# Designing a minibinder against a bacterial dehydratase

The target is a bacterial dehydratase.

Target sequence: MRFGRYYEEFDLGAVYRHAPGKTVTEHDNHQFCQLTMNHHPLHLDASYAVRTTQFRRDVVVGSYVYALLLGMSVPDVSGKAVANLEVQPLRHLAPVFHGDTVHGESTVLDKTESRRRKDHGAVTVETRGYNQDGTLVCVYGRRIIVPRRTLTGRPATEPCGAAGAA

Starting binder: SGEYAKAFVKLFDEMGALVKAGAEREAYEKLFKDLEKELLDILENSDEFKGMSEEEKQEDREAVVKTVNELWNEIFS

The two are predicted to dock like this:
Amino acid sequence: MRFGRYYEEFDLGAVYRHAPGKTVTEHDNHQFCQLTMNHHPLHLDASYAVRTTQFRRDVVVGSYVYALLLGMSVPDVSGKAVANLEVQPLRHLAPVFHGDTVHGESTVLDKTESRRRKDHGAVTVETRGYNQDGTLVCVYGRRIIVPRRTLTGRPATEPCGAAGAA
Amino acid sequence: SGEYAKAFVKLFDEMGALVKAGAEREAYEKLFKDLEKELLDILENSDEFKGMSEEEKQEDREAVVKTVNELWNEIFS
Repeated sequence: MRFGRYYEEFDLGAVYRHAPGKTVTEHDNHQFCQLTMNHHPLHLDASYAVRTTQFRRDVVVGSYVYALLLGMSVPDVSGKAVANLEVQPLRHLAPVFHGDTVHGESTVLDKTESRRRKDHGAVTVETRGYNQDGTLVCVYGRRIIVPRRTLTGRPATEPCGAAGAA
Repeated sequence: SGEYAKAFVKLFDEMGALVKAGAEREAYEKLFKDLEKELLDILENSDEFKGMSEEEKQEDREAVVKTVNELWNEIFS
């Protein structure tokens, strides 16, 4: 089991499922807000909104979902990335409520060889979060730079992605 | 394959427990060090890793360390 993929190990259109999922509790959501509040006064407004609207208190913050999906996806997707060329904003398609279980999967949308760095390639991946009912709750995209298995010194006939992509 | 994702899920569970306990920054730092060790353990004990060249092994070890640091920075800035 490898940590991340070389360029050749990504298969266009492949779907990598990031198991297991995580049940997100009110405590998890609150802890993440506490850990990040030191850097932004907007959390004071968020706390106010939570106290005045029941709907807001039931919803998990997008930054938690993003960090969770990022951590869960890295071993399958970006573990070998040397740069992020583009990170598209996370799109919220449905709310994540306290008590929901979030699952992740990533789809390879595009592969492009780098003109500047011939020992690297660019891969565009879309990561999707689903709840326990199969509802798509969020999606975001990344364009990452990953190394190729070296042009010389490594086997190219059976890319590890082909052997380990199951 | 699922062992890595399980380790990250465990990290998020344990962060929640540390907040509930009122833990200081050092406890979170230790938690992330424990994650790094767990990911390296999973990596080093896999049959695929054992069959890799020493150069490939080192690249994967460095990828683990870099990933833990990047996640720390994403959460704690």

All structures and binding outcomes here are computer predictions, not measurements.

## Around the target's N-terminus and the binder's first helix

How does E48D/F76I, in binder helices 3 and 4, compare with the starting design, our first reference?

Result: The mutant comes out behind in the prediction. In the reference, Glu48 hydrogen-bonds to the backbone of target Met1 and forms a salt bridge with target Arg2, while Phe76 rests on target Leu35. The mutant has no reliable pose to show which shorter side chain matters.

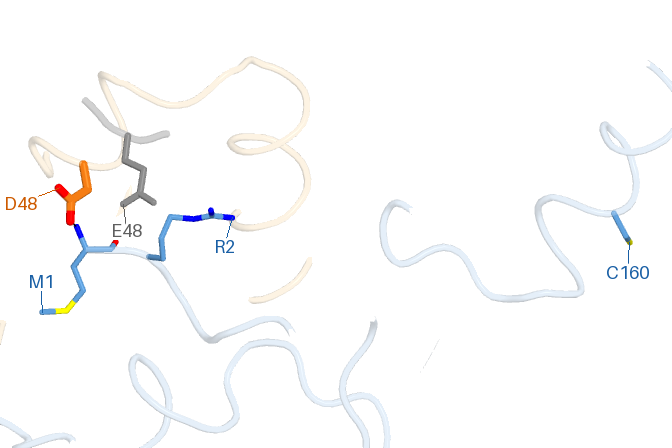
E48D beside target Met1 and Arg2, with the old side chain gray, the new one orange and target residues blue. Each close-up shows one of several predicted models, with close polar atoms joined by dashes; a bond that most other predictions lack is treated as absent in the text.

What does A5I/A63N do in helices 1 and 4?

Result: The modelled interface improves greatly, and this mutant becomes the reference. Ala5 contacts only target Ala19, whereas Ile5 also reaches His18, Pro20, Met72 and Pro75, plausibly filling a mostly nonpolar hollow. Position 63 shifts from target Phe3 to Gly79, and binder Ser1 gains contacts with target Pro75 and Asp76. Neither mutation can take sole credit.

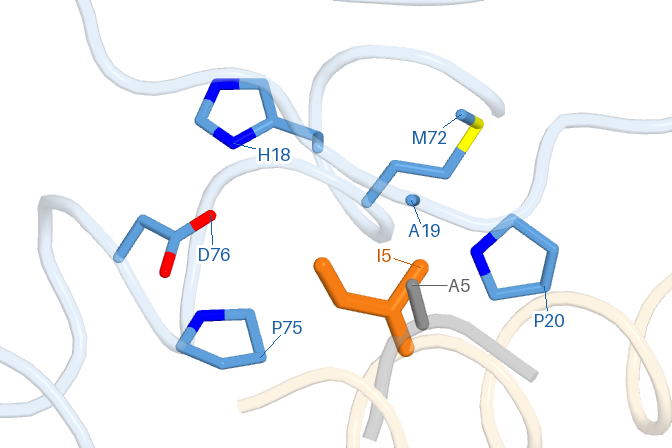
A5I among target His18, Ala19, Pro20, Met72 and Pro75.

How does F12H/S53Y, in helix 1 and a loop, fare?

Result: It is predicted to be strongly deleterious, with no dependable pose. Phe12 lies against target Lys22, Tyr64, Ala67 and Leu68, a largely hydrophobic surface that may suit polar histidine poorly. Ser53 has no lasting target contact, but a bulky tyrosine there could also contribute.

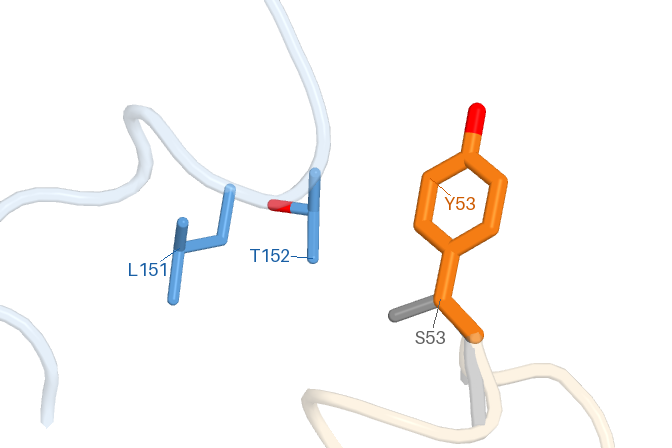
S53Y overlaid on the reference pose, near target Leu151 and Thr152.

What happens when E48D is paired with E59F in helix 4?

Result: The pair is predicted to strengthen binding, and both mutations join the reference. Glu59 only grazes target Leu151, but Phe59 nestles against target Tyr6, Lys80, Val82 and Pro147, whose rings and aliphatic carbons suit a phenyl group. Asp48 hydrogen-bonds to the backbone of target Met1 instead of Arg2 and avoids Glu48's close approach to negatively charged target Glu9. Either change could help.

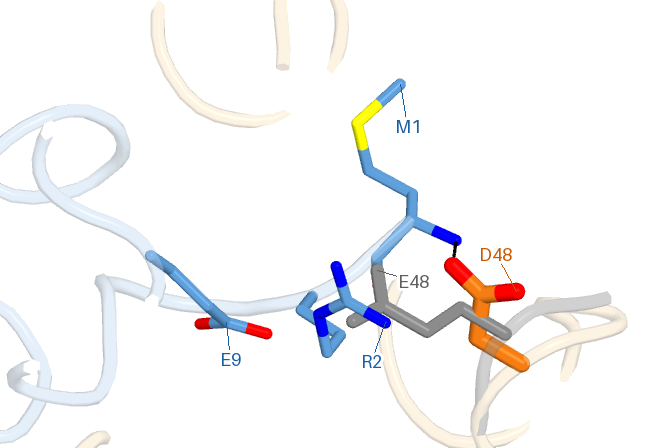
E48D with target Met1, Arg2 and Glu9.

## Helix 1 and the C-terminal part of helix 4

What is the effect of I5A/I75V, in helices 1 and 4?

Result: The modelled interface deteriorates sharply. Ala5 only skims the hollow that isoleucine fills, and binder Ser1 loses target Pro75 and Asp76. Val75 keeps target Phe32 and gains a backbone hydrogen bond to His40, but gives up Ala67. Reduced nonpolar packing at either site is a likely cause.

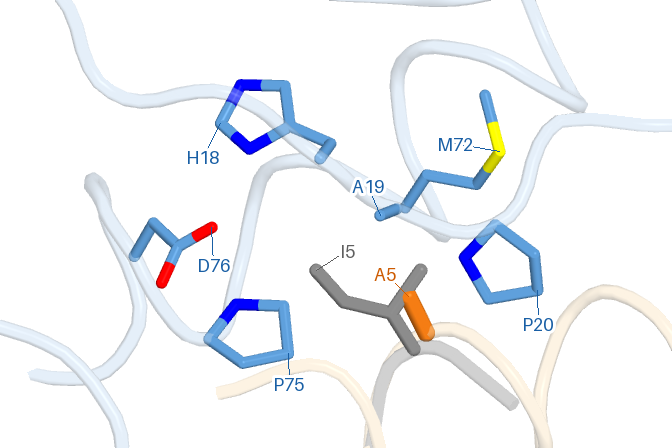
I5A facing target Ala19, Pro20, Met72 and Pro75.

How does F76V fare on its own?

Result: This mutation is predicted to weaken binding. Phe76, at the end of helix 4, packs against target Leu35, which valine scarcely reaches. Together with the earlier isoleucine mutant, this suggests that the site needs size as well as hydrophobicity.

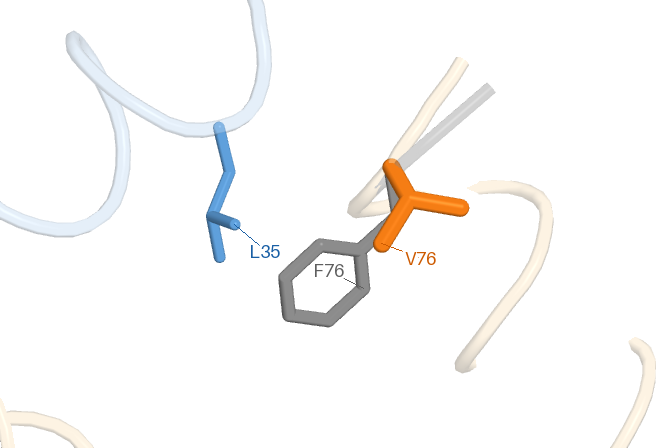
F76V next to target Leu35.

What does D13E/S53D, in helix 1 and a loop, do?

Result: It comes out far behind in the prediction. Asp13 forms a salt bridge with target Lys22, which Glu13 hardly contacts despite its identical charge, so length may matter. Asp53 merely brushes target Arg154, and binder Ile75 loses target Ala67. The two mutations' shares cannot be separated.

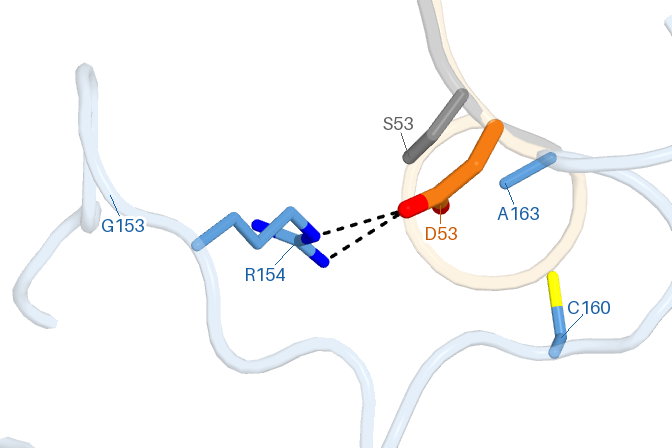
S53D near target Gly153 and Arg154.

How does E70D in helix 4 compare with the reference?

Result: The mutation is predicted to be deleterious. Neither glutamate nor aspartate holds a steady contact with the target here, so the contacts do not explain the outcome.

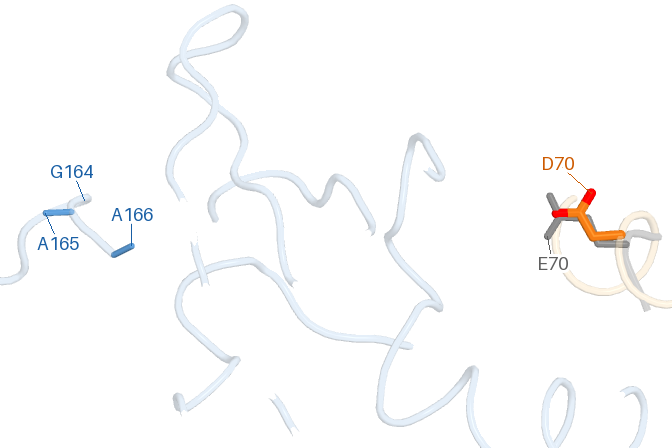
E70D with target Gly164, Ala165 and Ala166.

What about F8M/E70L, in helices 1 and 4?

Result: Predicted binding weakens greatly, and the mutant cannot be placed with confidence. Phe8 lies on target Gly71 and Pro75, where a flat ring may fit better than flexible methionine. Yet position 70 has already proved sensitive without contacting the target, so leucine may share the blame.

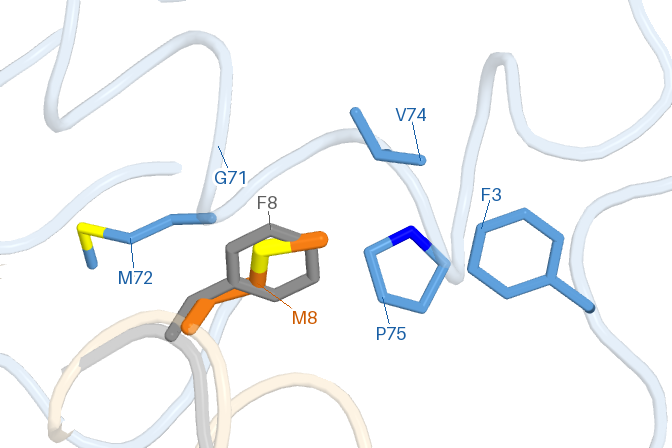
F8M beside target Gly71, Val74 and Pro75.

## The N-terminal part and middle of helix 4

How does E55N/N63Y fare?

Result: The modelled interface deteriorates markedly, leaving no trustworthy pose. Glu55 only grazes target Arg154, while Asn63 sits against target Gly79. Tyrosine may be too large so close to the target's backbone, although losing the charge at 55 could also matter.

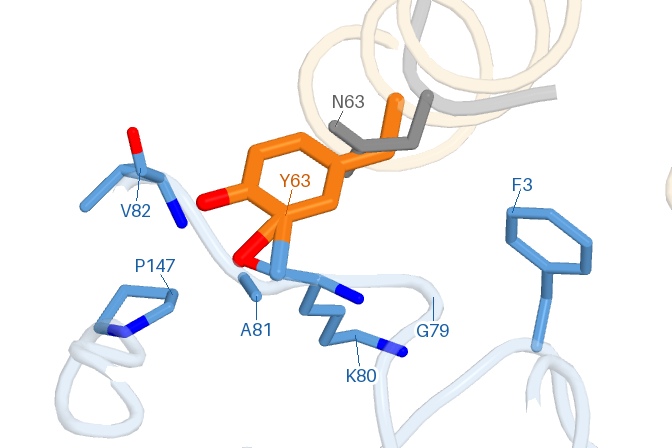
N63Y near target Phe3, Gly79, Lys80 and Ala81.

What does adding a hydroxyl through F59Y do?

Result: It is predicted to be strongly deleterious. Tyr59 retains target Tyr6, Lys80 and Pro147 and adds a hydrogen bond to the Lys80 backbone, but loses Val82. The hydroxyl probably shifts the ring from its nonpolar seat, at a cost the new bond does not repay.

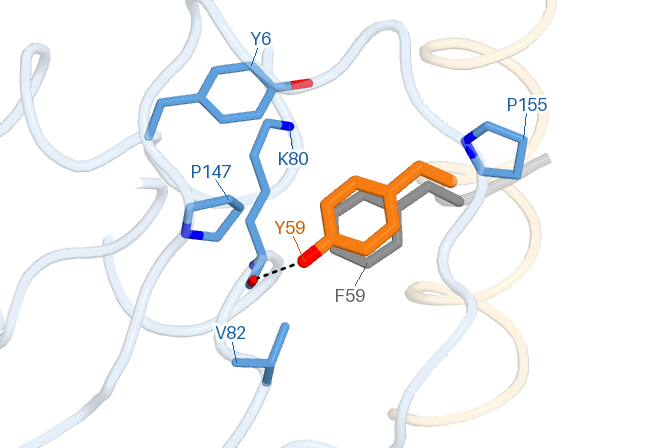
F59Y among target Tyr6, Lys80, Val82 and Pro147.

And replacing a hydroxyl with a methyl, through T67V?

Result: The mutant comes out ahead in the prediction and becomes the reference. Thr67 and Val67 both contact target Phe3 and Val74, so the gain probably comes from matching those hydrophobic neighbors with a similarly shaped, fully nonpolar side chain. Binder Phe8 now also reaches target Val74, and binder Leu18 gains a backbone hydrogen bond to target Gln31, while binder Val19 and Lys20 lose contacts.

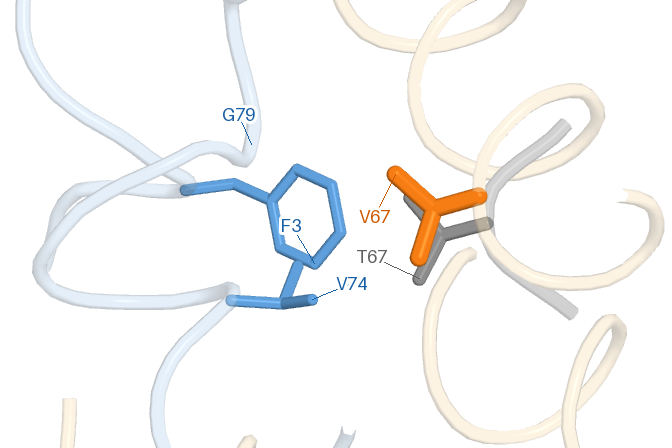
T67V with target Phe3, Val74 and Gly79.

## The binder's termini and neighboring helices

What is the effect of I5A/S77Q, near opposite ends of the binder?

Result: It is predicted to weaken binding substantially. Ala5 again only skims its hollow, and binder Ser1 again loses target Pro75 and Asp76. Gln77 gives up serine's faint contacts with target His40 and His43. The repeated pattern points toward position 5, though I5A is never tested alone.

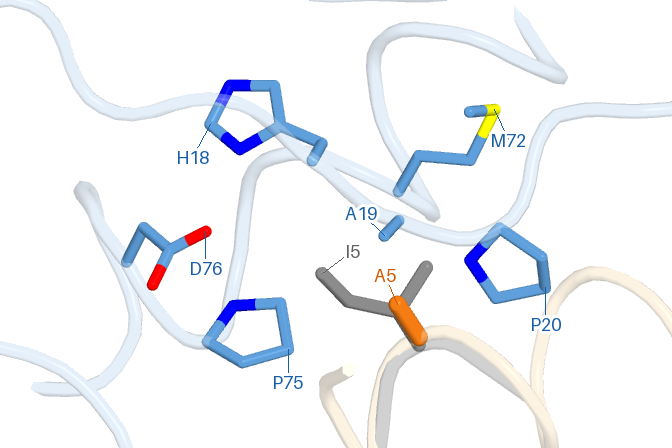
I5A opposite target His18, Ala19, Pro20, Met72 and Pro75.

How does Y4D/E56V, in helices 1 and 4, compare?

Result: This mutant falls far behind in the prediction and has no reliable pose. Tyr4 covers target Met1, Arg2, Phe3 and Pro75, a span that small, charged aspartate is unlikely to match. Valine also cannot reproduce Glu56's salt bridge with target Arg149, so either loss could be responsible.

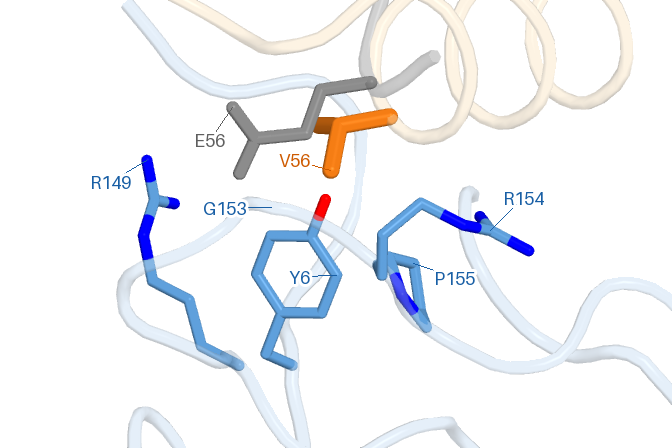
E56V overlaid on the reference pose, near target Tyr6, Arg149 and Arg154.

What does Y4N/E74R do in the same two helices?

Result: The modelled interface deteriorates severely, and the pose is again uncertain. Asparagine, though uncharged, also lacks Tyr4's broad ring. Glu74 packs against target Tyr66 and Leu70, where a longer, positive arginine may fit poorly, but its effect is not isolated.

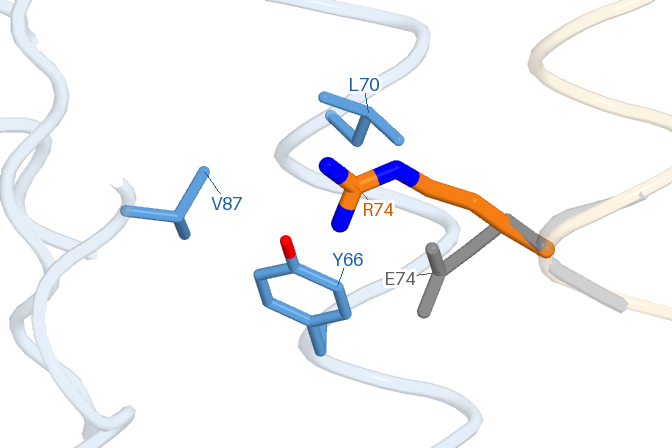
E74R overlaid on the reference pose, beside target Tyr66 and Leu70.

How does L39I in helix 2 fare?

Result: It is predicted to be neutral, and the reference keeps leucine. Unlike Leu39, Ile39 contacts target Phe3, as binder Phe8 now does too. Binder Asn63 meanwhile leaves Phe3 and hydrogen-bonds to the backbone of target Gly79. These gains and losses may cancel.

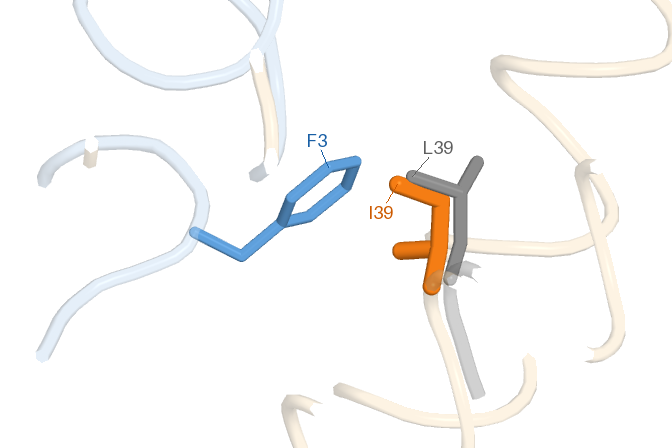
L39I next to target Phe3.

What happens with Y4V/G16L, both in helix 1?

Result: The pair is predicted to be highly deleterious. Val4 keeps target Met1, Phe3 and Pro75 but loses Arg2. Leu16 trades glycine's backbone hydrogen bond to target His27 for packing against Asp28, Gln31 and Phe32, and binder Phe8 loses target Pro75. The missing ring, added bulk at a close approach, or both may unsettle the helix's fit.

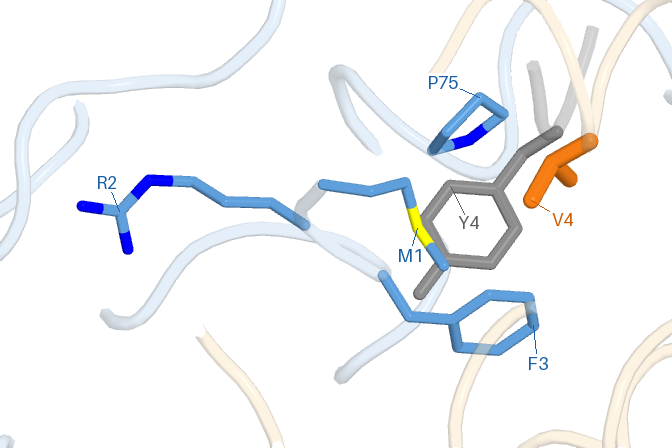
Y4V with target Met1, Arg2, Phe3 and Pro75.

## What the predictions favor

The best design carries A5I/E48D/E59F/A63N/T67V and comes out far ahead of the start in the prediction, with a confidently modelled interface.

Final binder: SGEYIKAFVKLFDEMGALVKAGAEREAYEKLFKDLEKELLDILENSDDFKGMSEEEKQFDRENVVKVVNELWNEIFS

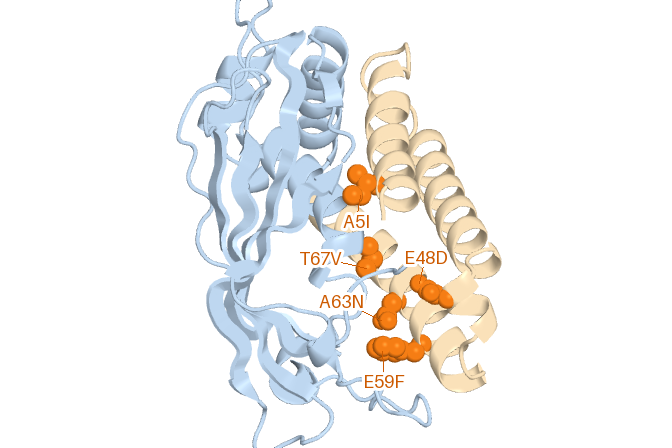
The whole final complex, with the target pale blue, the binder pale orange and side chains that differ from the start as orange spheres.

The predictions favor nonpolar side chains fitted closely to the target along binder helices 1 and 4. Single mutations give the clearest evidence: Phe59 over tyrosine against target Tyr6, Val82 and Pro147, Val67 over threonine against target Phe3 and Val74, and Phe76 over valine against target Leu35. Glu70 is also preferred to aspartate, for reasons the contacts leave open.

Paired mutations suggest, less firmly, that helix 1 needs Ile5 in the hollow by target Ala19 and Met72, aromatic rings at 4, 8 and 12, and little bulk at 16. In helix 4, they favor a modest side chain at 63 and isoleucine at 75. The favored design also has Asp13 and Glu56 opposite target Lys22 and Arg149, Asp48 by the target's N-terminus, and Glu74 against target Tyr66.

The models argue against shrinking the hydrophobic anchors, putting polar groups into their nonpolar sites, and assuming that a similar side chain or an extra hydrogen bond will preserve the fit.